A minibinder for the D-alanyl carrier protein of Eubacteriales

The binder covers a largely helical face of the D-alanyl carrier protein from Eubacteriales, where exposed hydrocarbon side chains lie among acidic ones and a loop runs alongside. It is a 71-residue minibinder that meets this surface with its first and third helices. All structures and outcomes here come from comparing computed models, and none is measured.

Target sequence: MEEQIIAMLGDICGADPGEIQPDTALFDEGILDSFGLVQLIVALEEAFGVALDPAELERAQMATPDAIAATVRAAQG

Starting binder: SWVKRYLKRYEHYKNSDDPKLKKAFLEFEKKANEYFELERKGASPEELERALRAVADAMAKFLFGGGASLQ

Modelled complex:
Amino acid sequence: MEEQIIAMLGDICGADPGEIQPDTALFDEGILDSFGLVQLIVALEEAFGVALDPAELERAQMATPDAIAATVRAAQG
Amino acid sequence: SWVKRYLKRYEHYKNSDDPKLKKAFLEFEKKANEYFELERKGASPEELERALRAVADAMAKFLFGGGASLQ
Repeated sequence: MEEQIIAMLGDICGADPGEIQPDTALFDEGILDSFGLVQLIVALEEAFGVALDPAELERAQMATPDAIAATVRAAQG
Repeated sequence: SWVKRYLKRYEHYKNSDDPKLKKAFLEFEKKANEYFELERKGASPEELERALRAVADAMAKFLFGGGASLQ
């Protein structure tokens, strides 16, 4: 799952997947902006069959590939 | 499009008791409607891109700026 998310980030954000680690701070390093974030969420929902809820979603849950994977797994139930 | 899907999915936030979520959703809705109007009128690719980026900015704020989460 984490490897797939890293590949998605590379495609959406134009970053080399080799530059992205499971603990890379995506917002702080400028890899992920508002436009990329929304495109990523759309892609995650389509790929993993989940819906992310603004009432329960935090920035920290999307800050690294590891955090994104955990968020997706929690949404899958 | 994801804009229409998210407007429909989250429309109940316009009546939210959380003023941050309500305000953020209404701003997202406003930007989305501006984008749809430009699209309907056949606005230039540059205008459409600018409007769509404004929709995404508002959506990102809605997703994080108004969201309540438990630690």

At the outset, the binder's first helix lies along target V38, V42 and E45 and reaches the loop around P54. Its third helix covers target S34, F35 and V38, and sets F64 among F27, L37, L57, E58, R59 and M62. Each variant is made from the best design so far, called the template, and is compared with it. Edits always name binder residues.

The first variant, Y10F, is predicted to be a neutral change. The tyrosine rests on target P54 and forms a hydrogen bond to the backbone of target L52. Phenylalanine keeps the ring contact, while binder R9 takes up a bond to that backbone, which may explain why the hydroxyl is not missed. The template stays as it is.

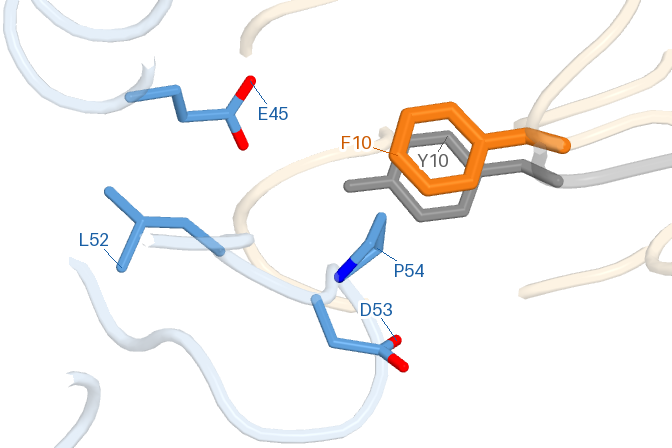
Y10F near target E45, L52, D53 and P54, with the old side chain gray, the new one orange and target residues blue. Throughout, dashed lines are the polar contacts of just the one model drawn; the text counts only contacts that most of the models share.

D57S weakens predicted binding to the target. The aspartate, on the third helix, only grazes target S34, and the shorter serine makes no lasting contact. Binder R5 gains a salt bridge to target E45, yet the variant is set aside. So faint a lost contact does not fully explain the result.

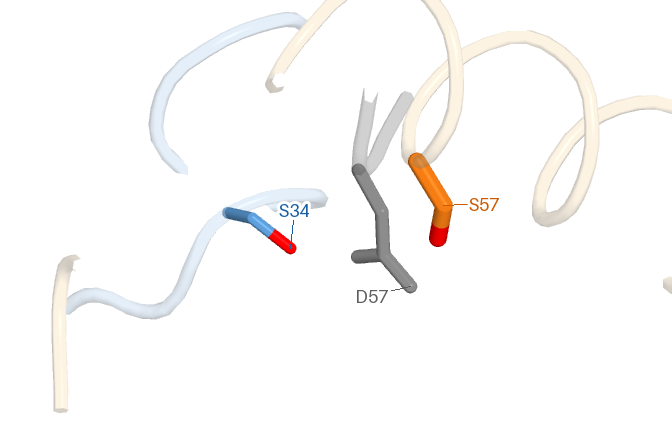
D57S beside target S34.

With R9F and A56I together, predicted affinity falls far below the template's, and the model finds no reliable binding arrangement. In the template, R9 forms a salt bridge with target E45, and A56 sits against target F35. Phenylalanine cannot pair with a carboxylate, and isoleucine may crowd a close fit, but their effects cannot be separated.

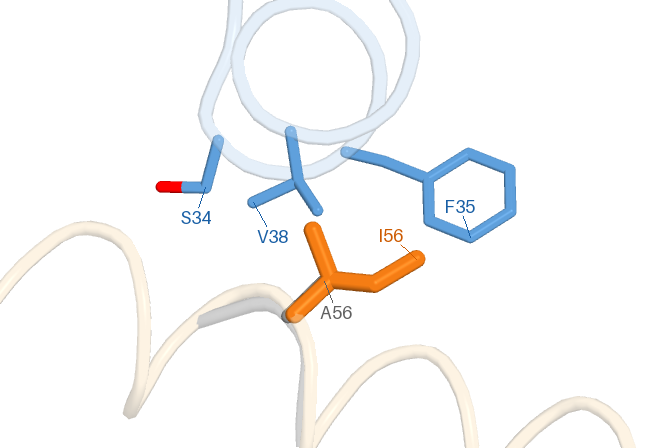
A56I, superposed on the template's pose, with target S34, F35 and V38.

Relative to the template, Y10F with A60V makes the modelled interaction stronger. F10 again stays on target P54 while binder R9 bonds to the loop backbone. A60 touches target S34, and valine extends that contact to L37, although binder F64 loses touch with target F27. Since Y10F alone is neutral, the gain probably comes from valine filling space against a hydrophobic neighbor. Both edits enter the template.

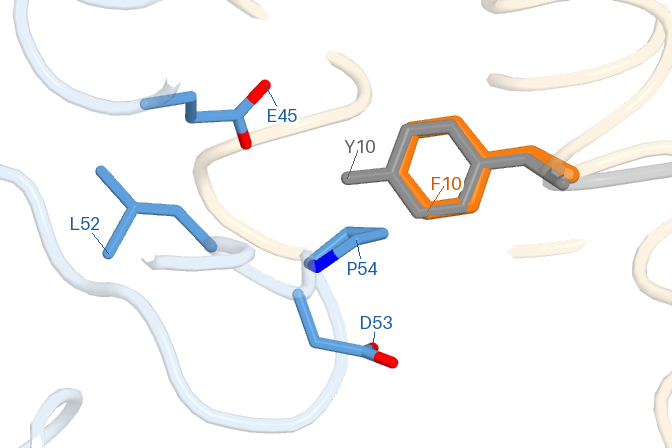
Y10F with target E45, L52, D53 and P54.

The pair L21V and F64D appears to impair predicted binding severely, leaving no dependable model of the complex. L21, on the second helix, only brushes target P54, whereas F64 nestles among target L37, L57, E58, R59 and M62. Putting a carboxylate into that largely nonpolar pocket is the likelier cause, though neither edit is tested alone.

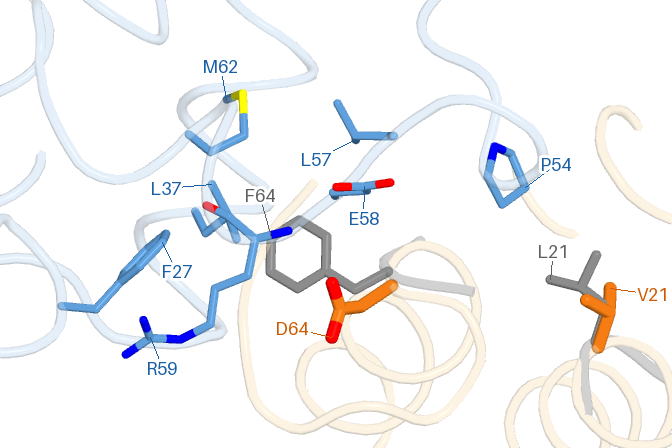
F64D and L21V, superposed on the template's pose, with target F27, L37, P54, L57, E58, R59 and M62.

The variant carrying M59L and K61R is probably a better binder, by the model's estimate. Leucine lies against target V38 just as methionine does, and neither lysine nor arginine at position 61 holds a steady contact with the target. Leucine may supply the same hydrophobic surface with less flexibility, but the contacts do not account for the gain or assign it to either edit. Both are carried forward.

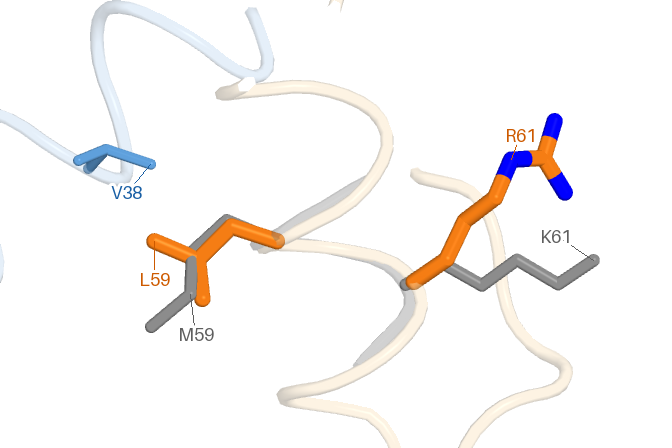
M59L and K61R, with target V38.

Combining L21I and R53N leaves predicted binding about unchanged. Isoleucine reaches target P54, which L21 does not steadily touch in this template. Asparagine gives up the salt bridge from R53 to target D33 and merely skims F35. A gain may offset a loss, or both contacts may matter little. Neither edit is adopted.

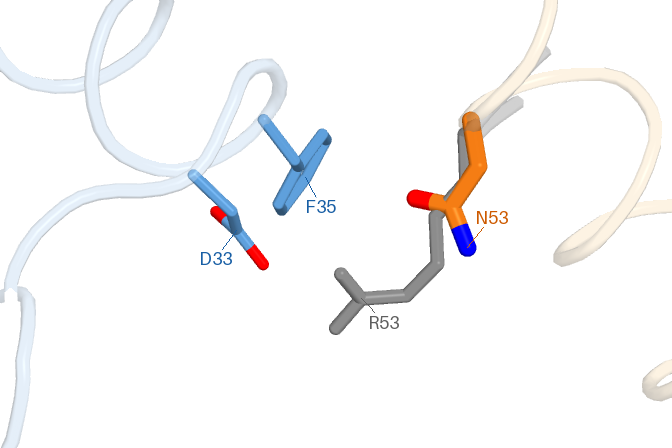
R53N near target D33 and F35.

For F62V with F64Y, computed affinity is greatly diminished. F62 lies on target P54, and valine loses that contact. Tyrosine at position 64 only grazes target L37 and R59 instead of occupying the pocket. The binder shifts, and its Y6 and R9 lose their bonds to target E45 as other contacts form. These phenylalanines may help hold the whole binder in register.

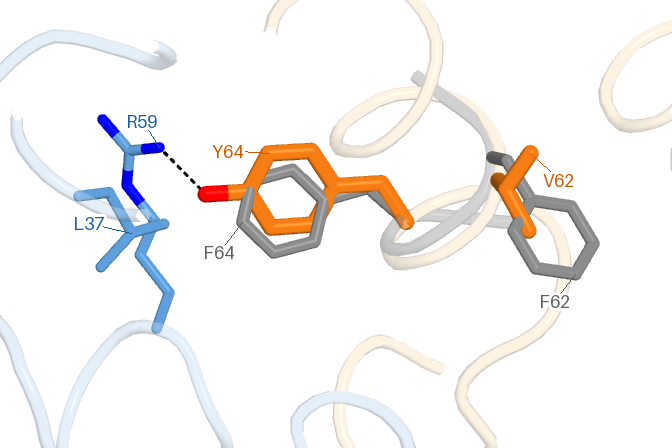
F64Y and F62V, with the old binder superposed on the new pose, near target L37 and R59.

D57I makes the predicted interaction stronger than the template's. By now the aspartate forms a hydrogen bond to target S34, and isoleucine replaces it with close packing on the same residue. The binder's tail also rearranges, giving up bonds to target R59 and F27 while the backbone of L70 bonds to S34. Together with the serine result, this suggests that covering S34 counts for more than offering it a polar side chain. D57I joins the template.

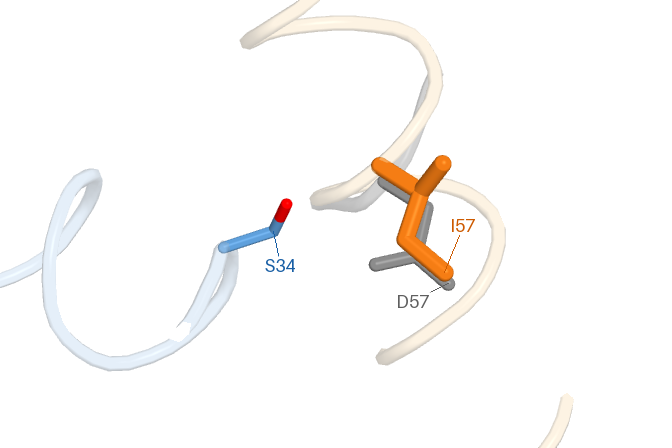
D57I beside target S34.

A56R with A68V appears, in the model, to impair binding greatly, and no convincing complex emerges. A56 fits against target S34 and F35, while A68, in the tail, has only a glancing contact with target R59. A long, charged arginine may not fit where a methyl group sits, although the valine could also contribute.

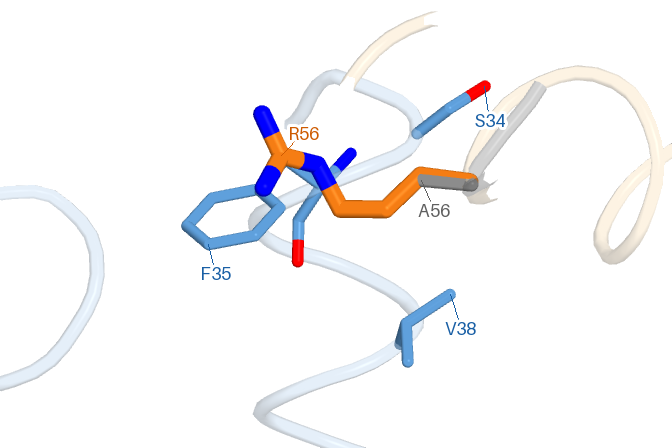
A56R, superposed on the template's pose, with target S34, F35 and V38.

The combination of Y13S and L59E is probably a far worse binder, as the prediction no longer settles on a placement. Y13 forms a hydrogen bond to target D53 and leans on P54, and serine is likely too short to do both. Glutamate at position 59 would press a charge against target V38, where leucine offers hydrocarbon. Either could explain the loss.

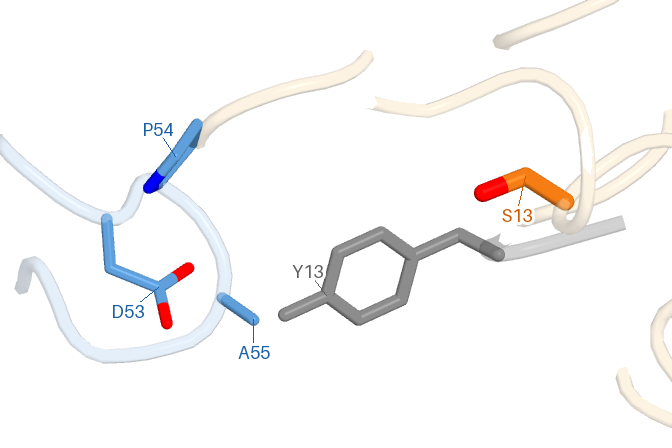
Y13S near target D53, P54 and A55.

R9E with L63S sharply weakens predicted binding, and the binder's position becomes uncertain. R9 engages both target E45 and the backbone of L52, whereas glutamate would face E45 with a like charge. L63 lightly touches target I41, P54 and L57, and serine would leave that nonpolar patch less covered. The share of each edit is unknown.

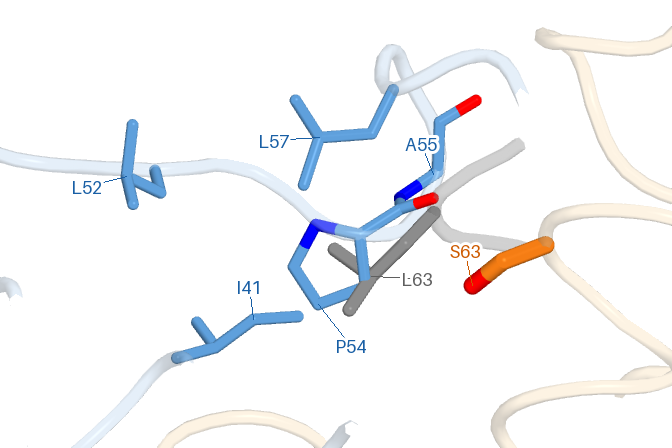
L63S among target I41, L52, P54, A55 and L57.

With F10L and L63V, modelled affinity is much lower than the template's. Leucine only skims target D53 and P54, where the F10 ring lies firmly on the proline. Valine at position 63 meets target L37 in place of I41, P54 and L57. Binder Y13 also slips off P54, and R53 loses its salt bridge to target D33. Even edits that stay hydrophobic seem able to loosen the grip on the loop.

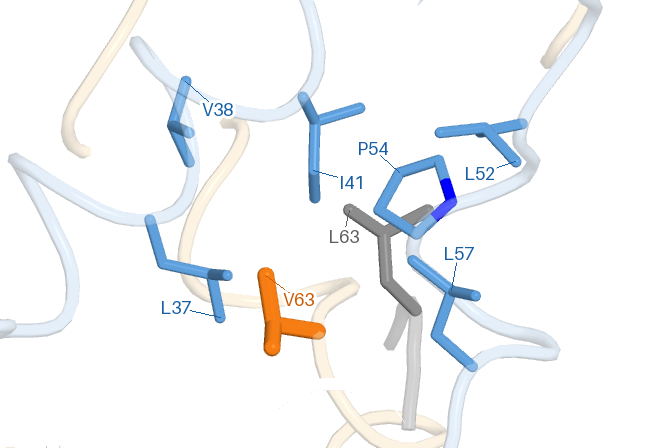
L63V among target L37, V38, I41, L52, P54 and L57.

Relative to the template, L21Q with A56I makes the predicted interaction far weaker. Glutamine loses the contact that L21 now makes with target P54. Isoleucine reaches target F35, V38 and Q39, where alanine touches S34 and F35, but the binder moves and its F10 and Y13 leave P54. Every variant that enlarges A56 fares badly, which suggests limited room there, though each carries a second edit.

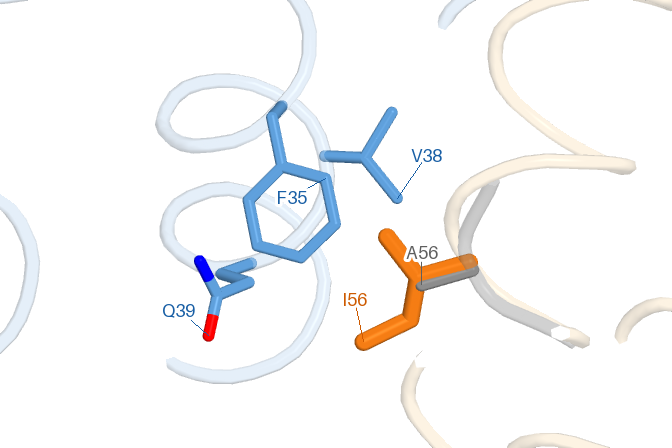
A56I, with the old binder superposed on the new pose, near target F35, V38 and Q39.

F64Y alone appears to impair predicted binding severely, with no trustworthy arrangement of the two proteins. The only difference is a hydroxyl on the ring that sits among target L37, L57, E58, R59 and M62. The pocket presumably lacks the room or the polar partner for it. This edit could by itself account for the earlier loss alongside F62V, and the F64D variant also fits a pocket that disfavors polar groups.

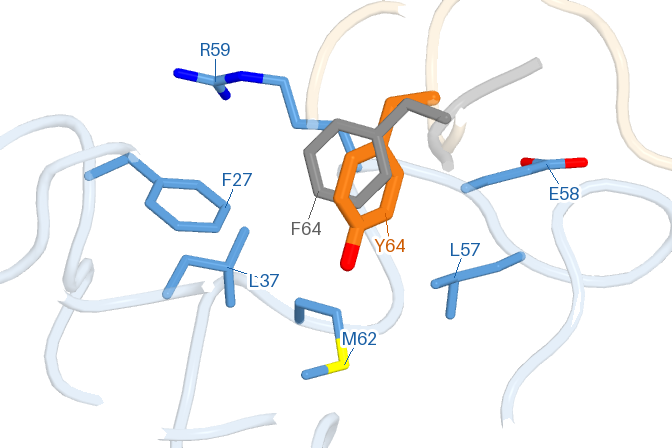
F64Y, superposed on the template's pose, with target F27, L37, L57, E58, R59 and M62.

L63E with Q71L is predicted to give a far worse binder, again without a well-defined complex. Glutamate would bring a charge to target I41, P54 and L57, which L63 lightly covers. The terminal Q71 only brushes target D33 and S34, so position 63 is the likelier cause. Leucine's length and nonpolar surface may both matter there, though no replacement is tested alone.

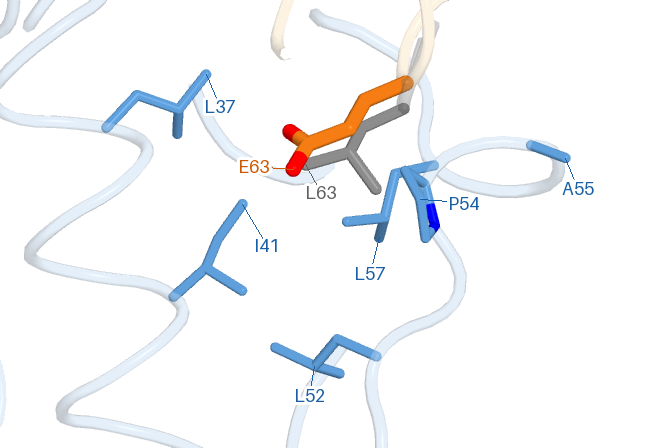
L63E, superposed on the template's pose, with target L37, I41, L52, P54, A55 and L57.

The best design carries Y10F, D57I, M59L, A60V and K61R. It is predicted to bind far better than the starting binder, and its interface is modelled with confidence.

Final binder: SWVKRYLKRFEHYKNSDDPKLKKAFLEFEKKANEYFELERKGASPEELERALRAVAIALVRFLFGGGASLQ

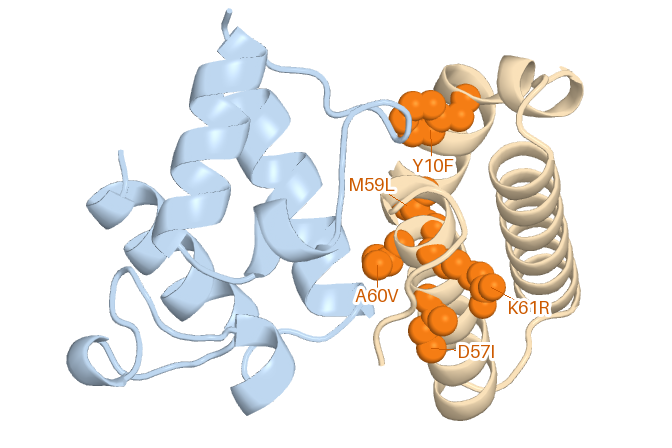
The final complex, with the target pale blue, the binder pale orange and the side chains that differ from the start as orange spheres.

On this target, the predictions favor a close hydrophobic fit edged with polar contacts. The clearest requirement is phenylalanine at binder position 64, in the pocket by target L37, L57 and M62. On the third helix, they favor isoleucine at 57 and valine at 60 over target S34, leucine at 59 against V38, and leucine at 63. The best design also keeps aromatic rings at 10, 13 and 62 around target P54, and Y6 and R9 bonded to target E45, while the hydroxyl at 10 seems dispensable.

The predictions argue against a hydroxyl at 64 and against serine at 57. With less certainty, because the edits come in pairs, they also disfavor charges at 59, 63 or 64, smaller side chains around target P54, loss of the positive charge at 9, and anything bulky in place of A56.